Engineer: A tryptophan on a surface helix stands out at this site on the endodeoxyribonuclease RusA from Sphingomonadaceae. How does our 66-residue minibinder meet it?

Target: MTPLSLPWPPKELNPNSTAPLRAKMSAKKSYRELCWGLSLSRKGSVPDGPLRLILTFCPPDRRARDDDNMLASFKHGRDGLALALGINDGRFRTSFTVGDVVPGGAVLVEVEPA

Starting binder: QNEPREVSRRTFRRVLRRELRKHPEYRNASAAEFLRADAAGEDGWIRIRRRWFALHQGRYQIIPLN

Predicted structure:
């Protein structure tokens, strides 16, 4: 299965963001919806049983980034992904790595048996 | 229920411009920003009414919301 590529989380979703609350709330909702829709193509590809979710964060530039902030920024996209695949949080362990820089950034997603 | 559709850039732009024509309230700064991103070959996304228009890593997808 080719990894699913999701957009890099909007900057408003970084826990350190000082964006207004309305902008943060809008970004959370839109990112969740977008990641949900983009993940629907993989609905039939989910293995039975316990799952391992493997995330590869490919940042948009070479700036140093905090791993915890990247995960937090992606949280609502992950919720959209899980909804699209019909998976609740109890079915998977998540692991992640930081991959190569790509223009615009990306979060690559693989799902495999745990 | 809803299927995202990966489409050509030509089809994507045609559908997007049709939606902006039908719904002029969406001809705003976000639409302008998306069109600039598309012209530069950069990622971007915009919601018009009940559809997401997404450009990610050279792929153009239209995602209906119901």
């Amino acid at each position: 299965m080719t990894p699913l590529s999701l957009p890099w989380p909007p900057k408003e979703l970084n826990p350190n963001s000082t964006a207004p609350l309305r902008a943060k709330m809008s970004a959370k909702k839109s990112y969740r919806e977008l990641c949900w829709g983009l993940s629907l193509s993989r609905k039939g590809s989910v293995p039975d049983g316990p799952l391992r979710l493997i995330l590869t964060f490919c940042p948009p530039d070479r700036r140093a980034r905090d791993d915890d902030n990247m995960l937090a920024s992606f949280k609502h996209g992950r919720d959209g992904l899980a909804l699209a695949l019909g998976i609740n949080d109890g079915r998977f362990r998540t692991s992640f790595t930081v991959g190569d820089v790509v223009p615009g950034g990306a979060v690559l997603v693989e799902v495999e048996p745990a | 229920q809803n299927e995202p559709r990966e489409v050509s850039r030509r089809t994507f732009r045609r559908v997007l411009r049709r939606e902006l024509r039908k719904h002029p309230e969406y001809r705003n700064a976000s639409a302008a920003e998306f069109l600039r991103a598309d012209a530069a070959g950069e990622d971007g996304w915009i919601r018009i009414r009940r559809r997401w228009f997404a450009l990610h890593q050279g792929r153009y997808q239209i995602i209906p919301l119901n």

Analyst: Binder L65 rests against that tryptophan, target W36. The binder's strands cover the same helix around E33, L34 and L38, and reach target S5 through P7. All structures and effects here come from comparing computed models, and none is measured.

Engineer: What does W52->K/L65->I do, in the binder's second strand and tail?

Analyst: This candidate is predicted to bind more weakly. W52 lies against target S30, E33 and L34 and hydrogen-bonds to E33. Lysine makes a salt bridge with E33 but loses S30, while I65 leaves W36 for E33. The charge pair may not repay the lost packing.

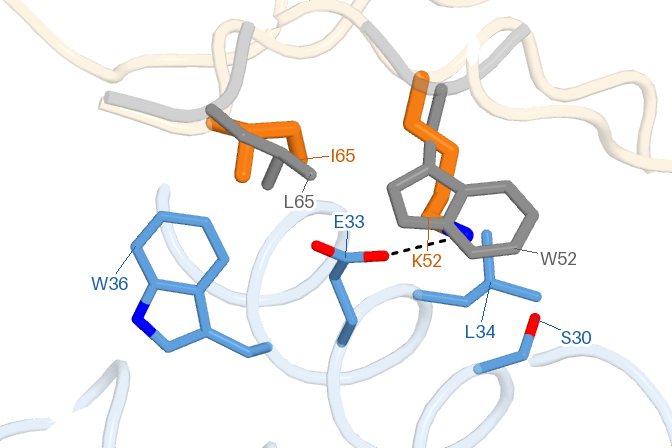
W52->K/L65->I beside target S30, E33, L34 and W36, with old side chains gray, new ones orange and target residues blue. In every panel, a dashed line is a polar contact in that particular model; only those that persist from model to model count as bonds in the text.

Engineer: And P4->F/W45->V/I63->F, in the opening loop and the first and third strands?

Analyst: The combination is computed to be strongly unfavorable. P4 originally touches target L40, W45 covers P7 and L34, and I63 meets G37 and L38. The candidate has no reliable placement, so no single mutation can be blamed.

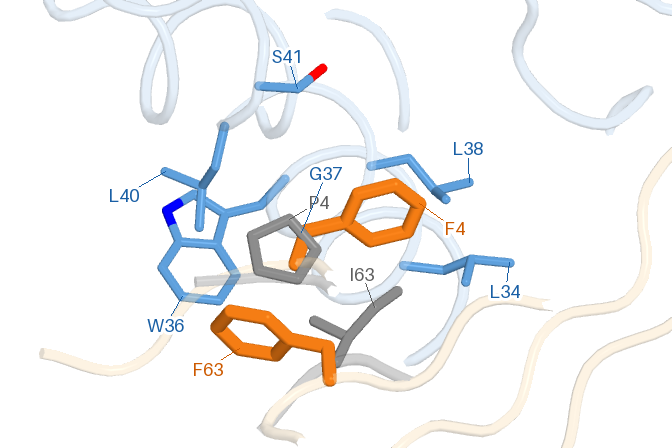
P4->F and I63->F laid onto the earlier pose, near target G37, L38 and L40.

Engineer: What about W52->F alone?

Analyst: It is predicted to bind more weakly. Phenylalanine still covers target S30, E33 and L34, but lacks the ring NH that hydrogen-bonds to E33. Binder W45 gains contacts, while P4 and Q61 lose theirs with target L40 and L38.

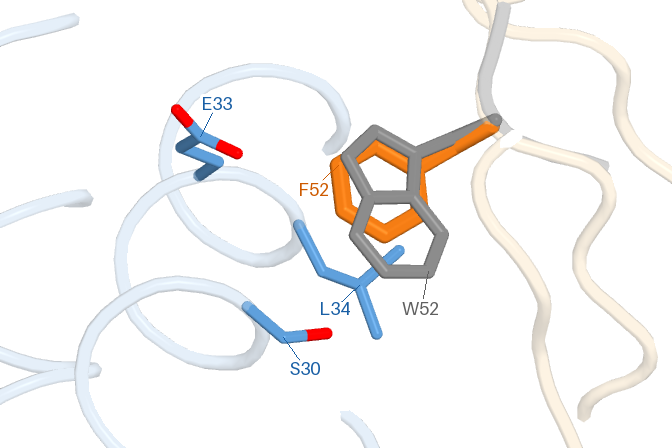
W52->F beside target S30, E33 and L34.

Engineer: And W52->F/I63->M?

Analyst: That pair is computed to be very unfavorable. It removes a hydrogen-bond donor at target E33 and puts a flexible chain in place of the branched one over G37 and L38. The models settle on no dependable arrangement.

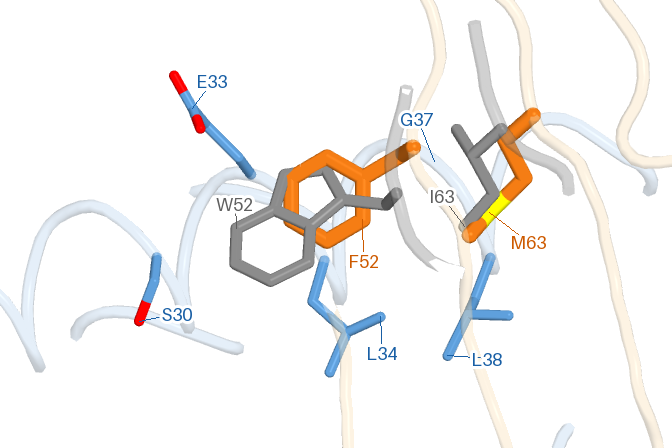
W52->F/I63->M near target E33, L34, G37 and L38.

Engineer: How does H56->F/Q57->S fare, where the second strand ends?

Analyst: It is predicted to bind far more weakly. H56 nestles against target S5, L6, P7 and A106, hydrogen-bonding to S5 and the L6 backbone, while Q57 only grazes the target. Phenylalanine cannot make those bonds, which may be why no clear pose emerges, though serine could contribute.

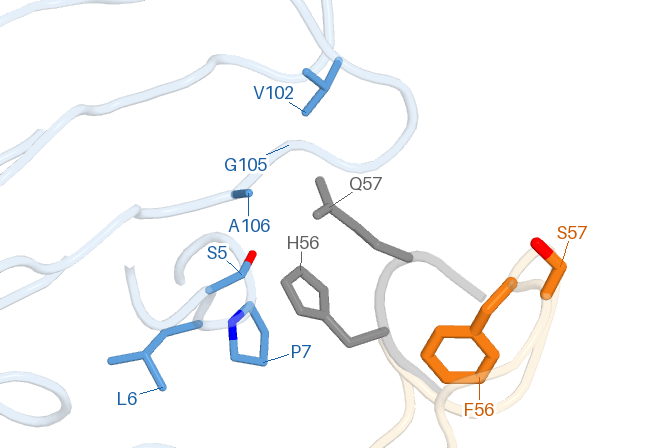
H56->F/Q57->S laid onto the earlier pose, near target S5, L6, P7 and A106.

Engineer: What about W45->Y in the first strand?

Analyst: The mutation is computed to be favorable, and this candidate becomes the running best. Tyrosine keeps tryptophan's packing on target P7 and L34, while binder H56 slips off P7 and Q61 off L38. A smaller ring may fit better, but the contacts do not explain the gain.

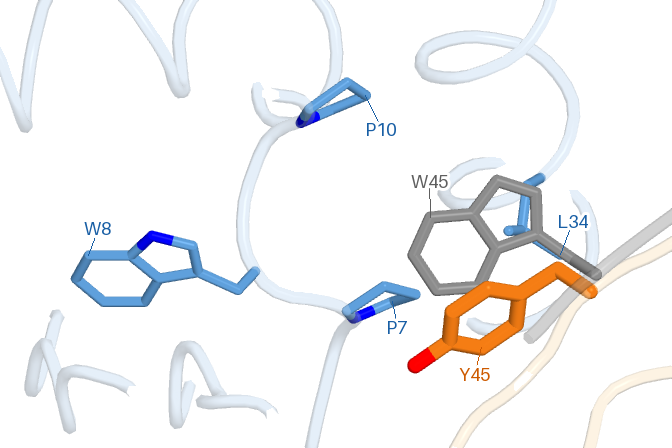
W45->Y beside target P7, W8, P10 and L34.

Engineer: With Y45 in place, what does D43->F do in the preceding loop?

Analyst: This one is predicted to bind much more weakly. Aspartate only brushes the target's P103 to G105 loop. Phenylalanine presses on G104, and binder P4 moves from target L40 to G37. The bulky ring may nudge the binder out of position.

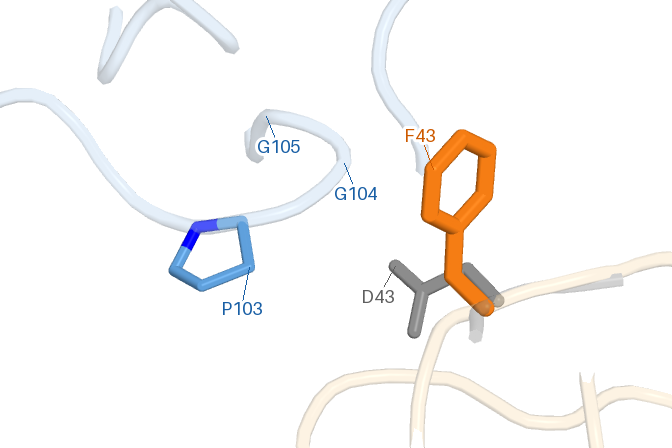
D43->F beside target P103, G104 and G105.

Engineer: And W52->F on this Y45 background?

Analyst: Here it is computed to be strongly unfavorable. The tryptophan's packing and its hydrogen bond to target E33 give way to no trustworthy pose. Shrinking both aromatic residues may leave too little to hold this arrangement.

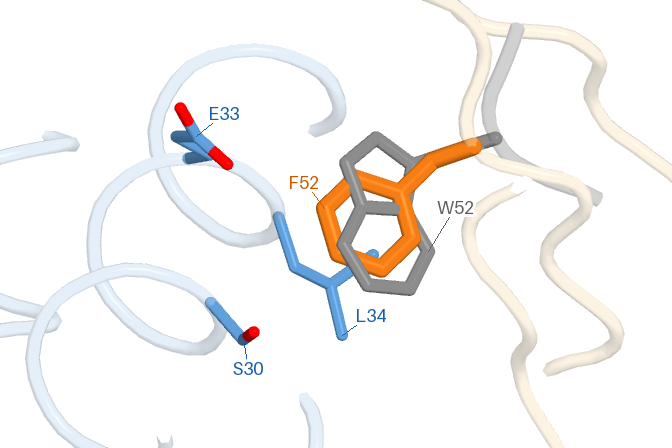
W52->F near target S30, E33 and L34.

Engineer: What about R17->A/D43->A/W52->F, where R17 is in the binder's first helix?

Analyst: The trio is predicted to bind more tightly and becomes the running best. The binder shifts, so F52 lies on target E33, W36 and G37, and A43 meets P7. Y45 leaves P7, packs on S30 and E33, and takes over hydrogen bonding to E33. Position 17 has no steady target contact before or after.

Since W52->F alone is unfavorable, its value depends on one or both alanines. Plausibly, a small neutral residue at 43 permits the shift, and Y45 supplies the donor that phenylalanine lacks.

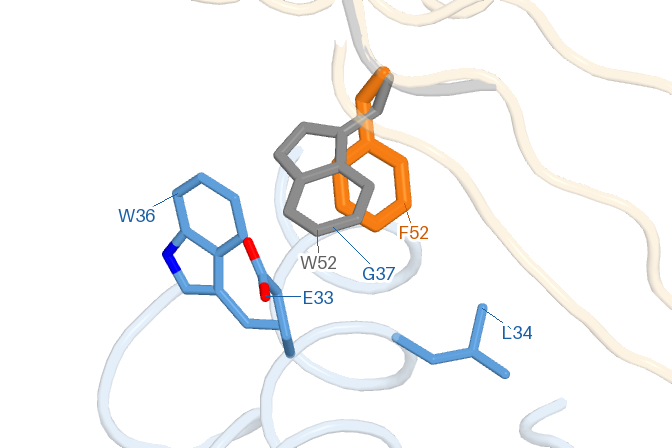
W52->F with the old binder laid onto the new pose, beside target E33, L34, W36 and G37.

Engineer: What follows from N28->G/R49->K, both in binder loops?

Analyst: The pair is computed to be favorable and joins the running best. Neither position steadily touches the target, before or after, so contacts offer no explanation. Glycine might ease a turn, but the two effects cannot be separated.

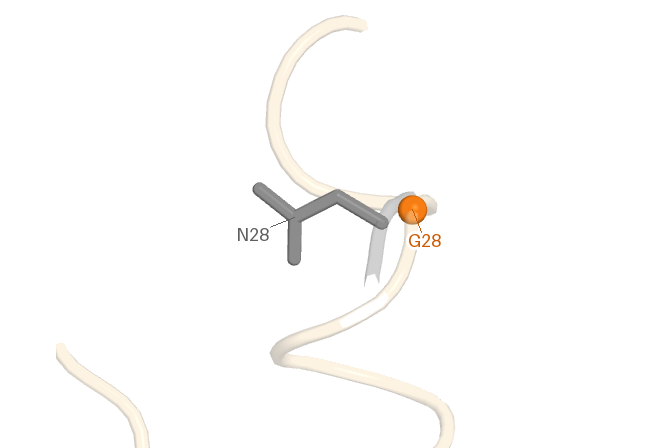
N28->G, with no target residue close enough to be drawn.

Engineer: And P4->N/F52->H?

Analyst: That candidate is predicted to bind far more weakly. In the running best, P4 touches target S41, and F52 spans E33, L34, W36 and G37. Both replacements are more polar, which may suit this packing poorly, and the binder's position becomes uncertain.

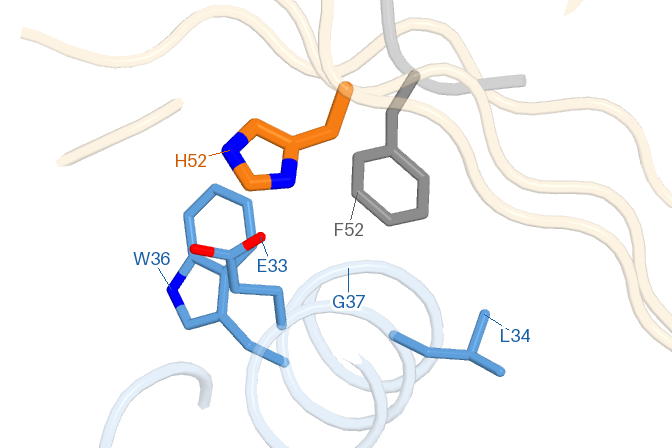
F52->H near target E33, L34, W36 and G37.

Engineer: What about Q57->K, in the loop after the second strand?

Analyst: It is computed to be highly unfavorable. Glutamine now hydrogen-bonds to target S5, whereas lysine reaches the P103 backbone instead. Binder I63 gains target L40, but F52 loses L34. Apparently the new bond is no substitute for the one to S5.

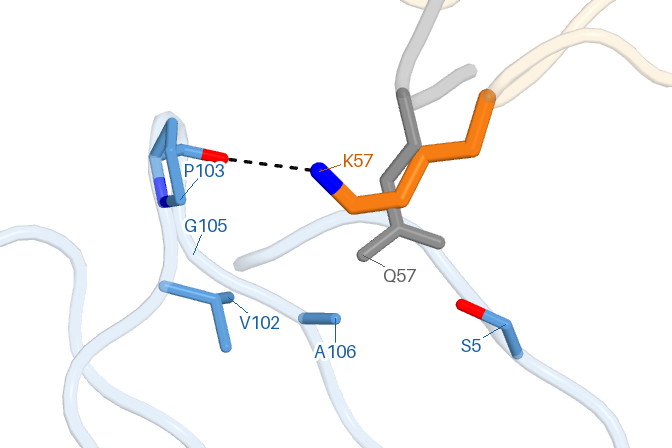
Q57->K beside target S5, V102 and P103.

Engineer: How about Y45->N/F52->K?

Analyst: The binder is predicted to bind much more weakly. It adopts a different pose, with N45 only skimming target E33, W36 and G37, and K52 holding no lasting contact. Removing both rings probably strips away the main packing against the helix.

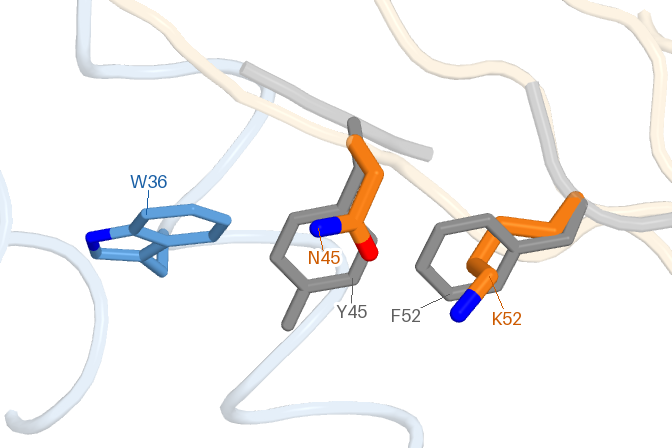
Y45->N/F52->K with the old binder laid onto the new pose, near target W36.

Engineer: And F52->L/Q61->Y, the latter in the third strand?

Analyst: Together they are computed to be strongly unfavorable. Leucine keeps target E33 and L34 but loses W36 and G37. Tyrosine packs on L38, which glutamine hardly reaches. The binder shifts, pulling A43 off target P7 and bringing its R47 near target K29, where like charges may repel.

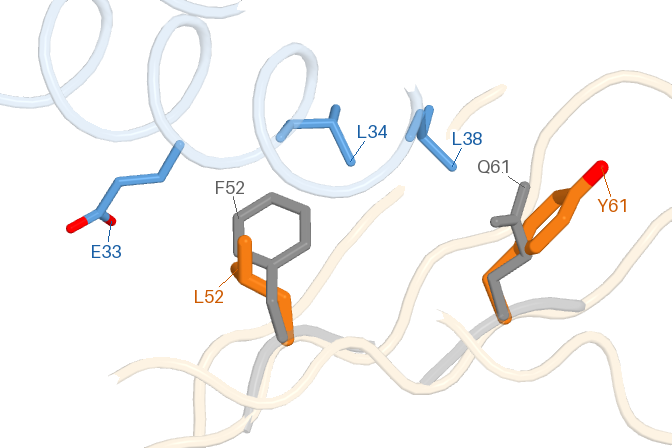
F52->L/Q61->Y with the old binder laid onto the new pose, beside target E33, L34 and L38.

Engineer: What does P4->S/R47->L do?

Analyst: It is predicted to bind far more weakly. P4 rests on target S41, and R47, in the first strand, lightly touches E33 and W36. Losing proline's stiffness or the positive charge near E33 could matter, but the models give no firm pose to judge from.

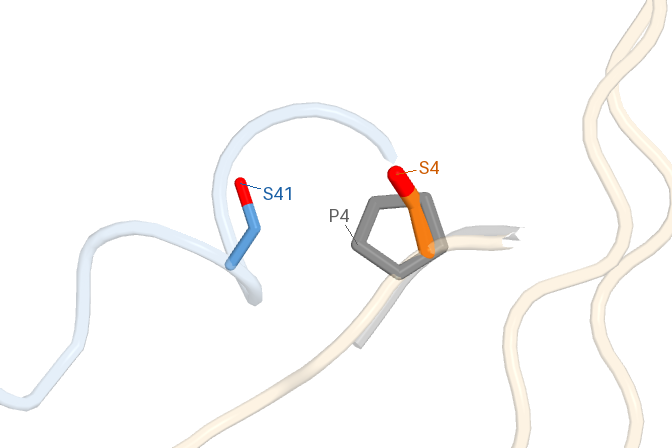
P4->S laid onto the earlier pose, near target S41.

Engineer: And Q57->L?

Analyst: This mutation is computed to be very unfavorable. Leucine cannot replace glutamine's hydrogen bond to target S5, and the binder finds no consistent placement. As with lysine, the result suggests that the amide matters here.

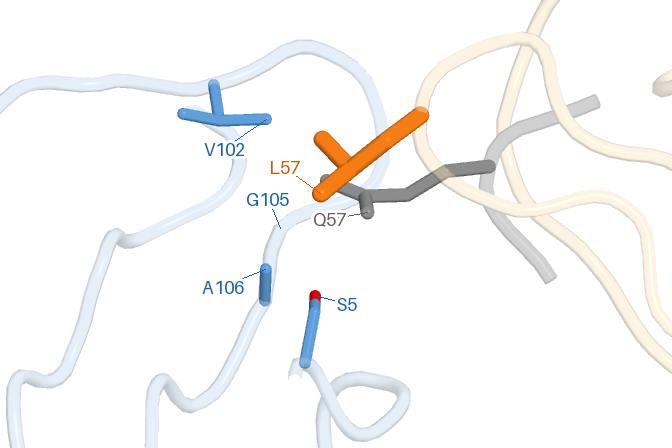
Q57->L near target S5, V102, G105 and A106.

Engineer: What about F52->Y?

Analyst: The tyrosine candidate is predicted to bind much more weakly. Phenylalanine fits against target E33, L34, W36 and G37, where an added hydroxyl might lack room or a partner. That remains a guess, since the resulting pose is unreliable.

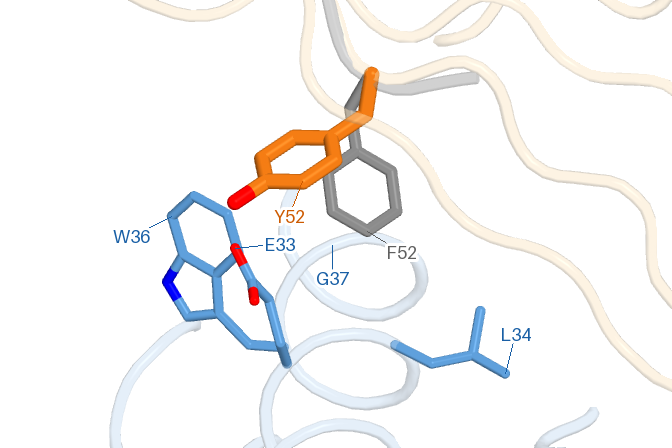
F52->Y laid onto the earlier pose, near target E33, L34, W36 and G37.

Engineer: And P4->L/F52->A?

Analyst: The pair is computed to be strongly unfavorable, with no convincing placement. Alanine removes the ring that covers target W36 and G37, and leucine replaces the rigid proline at target S41. The lost ring is a likely cause, though not an isolated one.

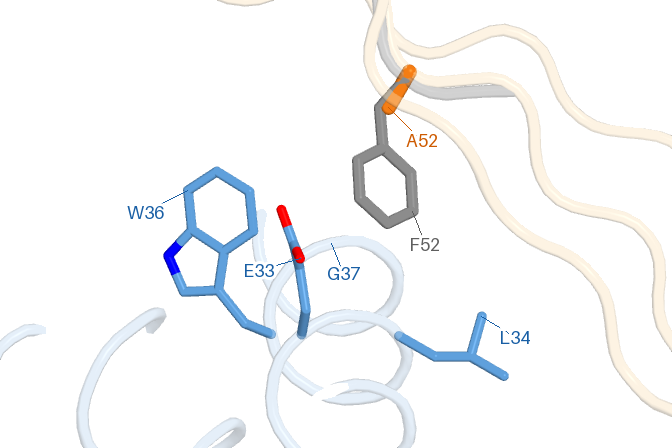
F52->A laid onto the earlier pose, near target E33, L34, W36 and G37.

Engineer: Which design comes out best overall?

Analyst: The one carrying R17->A/N28->G/D43->A/W45->Y/R49->K/W52->F. It is predicted to bind far more tightly than the start, with a confidently modelled interface.

Final binder: QNEPREVSRRTFRRVLARELRKHPEYRGASAAEFLRADAAGEAGYIRIKRRFFALHQGRYQIIPLN

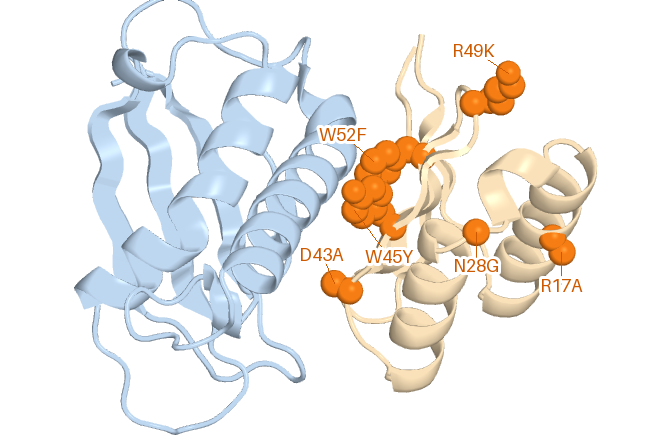
The final complex, with the target pale blue, the binder pale orange and side chains that differ from the start as orange spheres.

Engineer: So what does this target want from a binder?

Analyst: The predictions favor two aromatic residues against its helix. Binder Y45 covers target S30, E33 and L34 and hydrogen-bonds to E33, while F52 spans E33, L34, W36 and G37. That pairing is favorable only in the designs that also carry alanines at 17 and 43, with A43 against target P7.

At the target's strand, they favor polar side chains, with H56 hydrogen-bonding to S5 and the L6 backbone, and Q57 to S5. Around the edges, binder N2, P4, A54 and L65 pack on target L40, S41, L38 and W36, respectively.

They argue against a bulky ring at 43, lysine or leucine at 57, and tyrosine at 52 in the final pose. Candidates that put a smaller or more polar residue at 52, or replace P4, H56 or I63, are also predicted to bind more weakly, although those mutations appear only in combinations.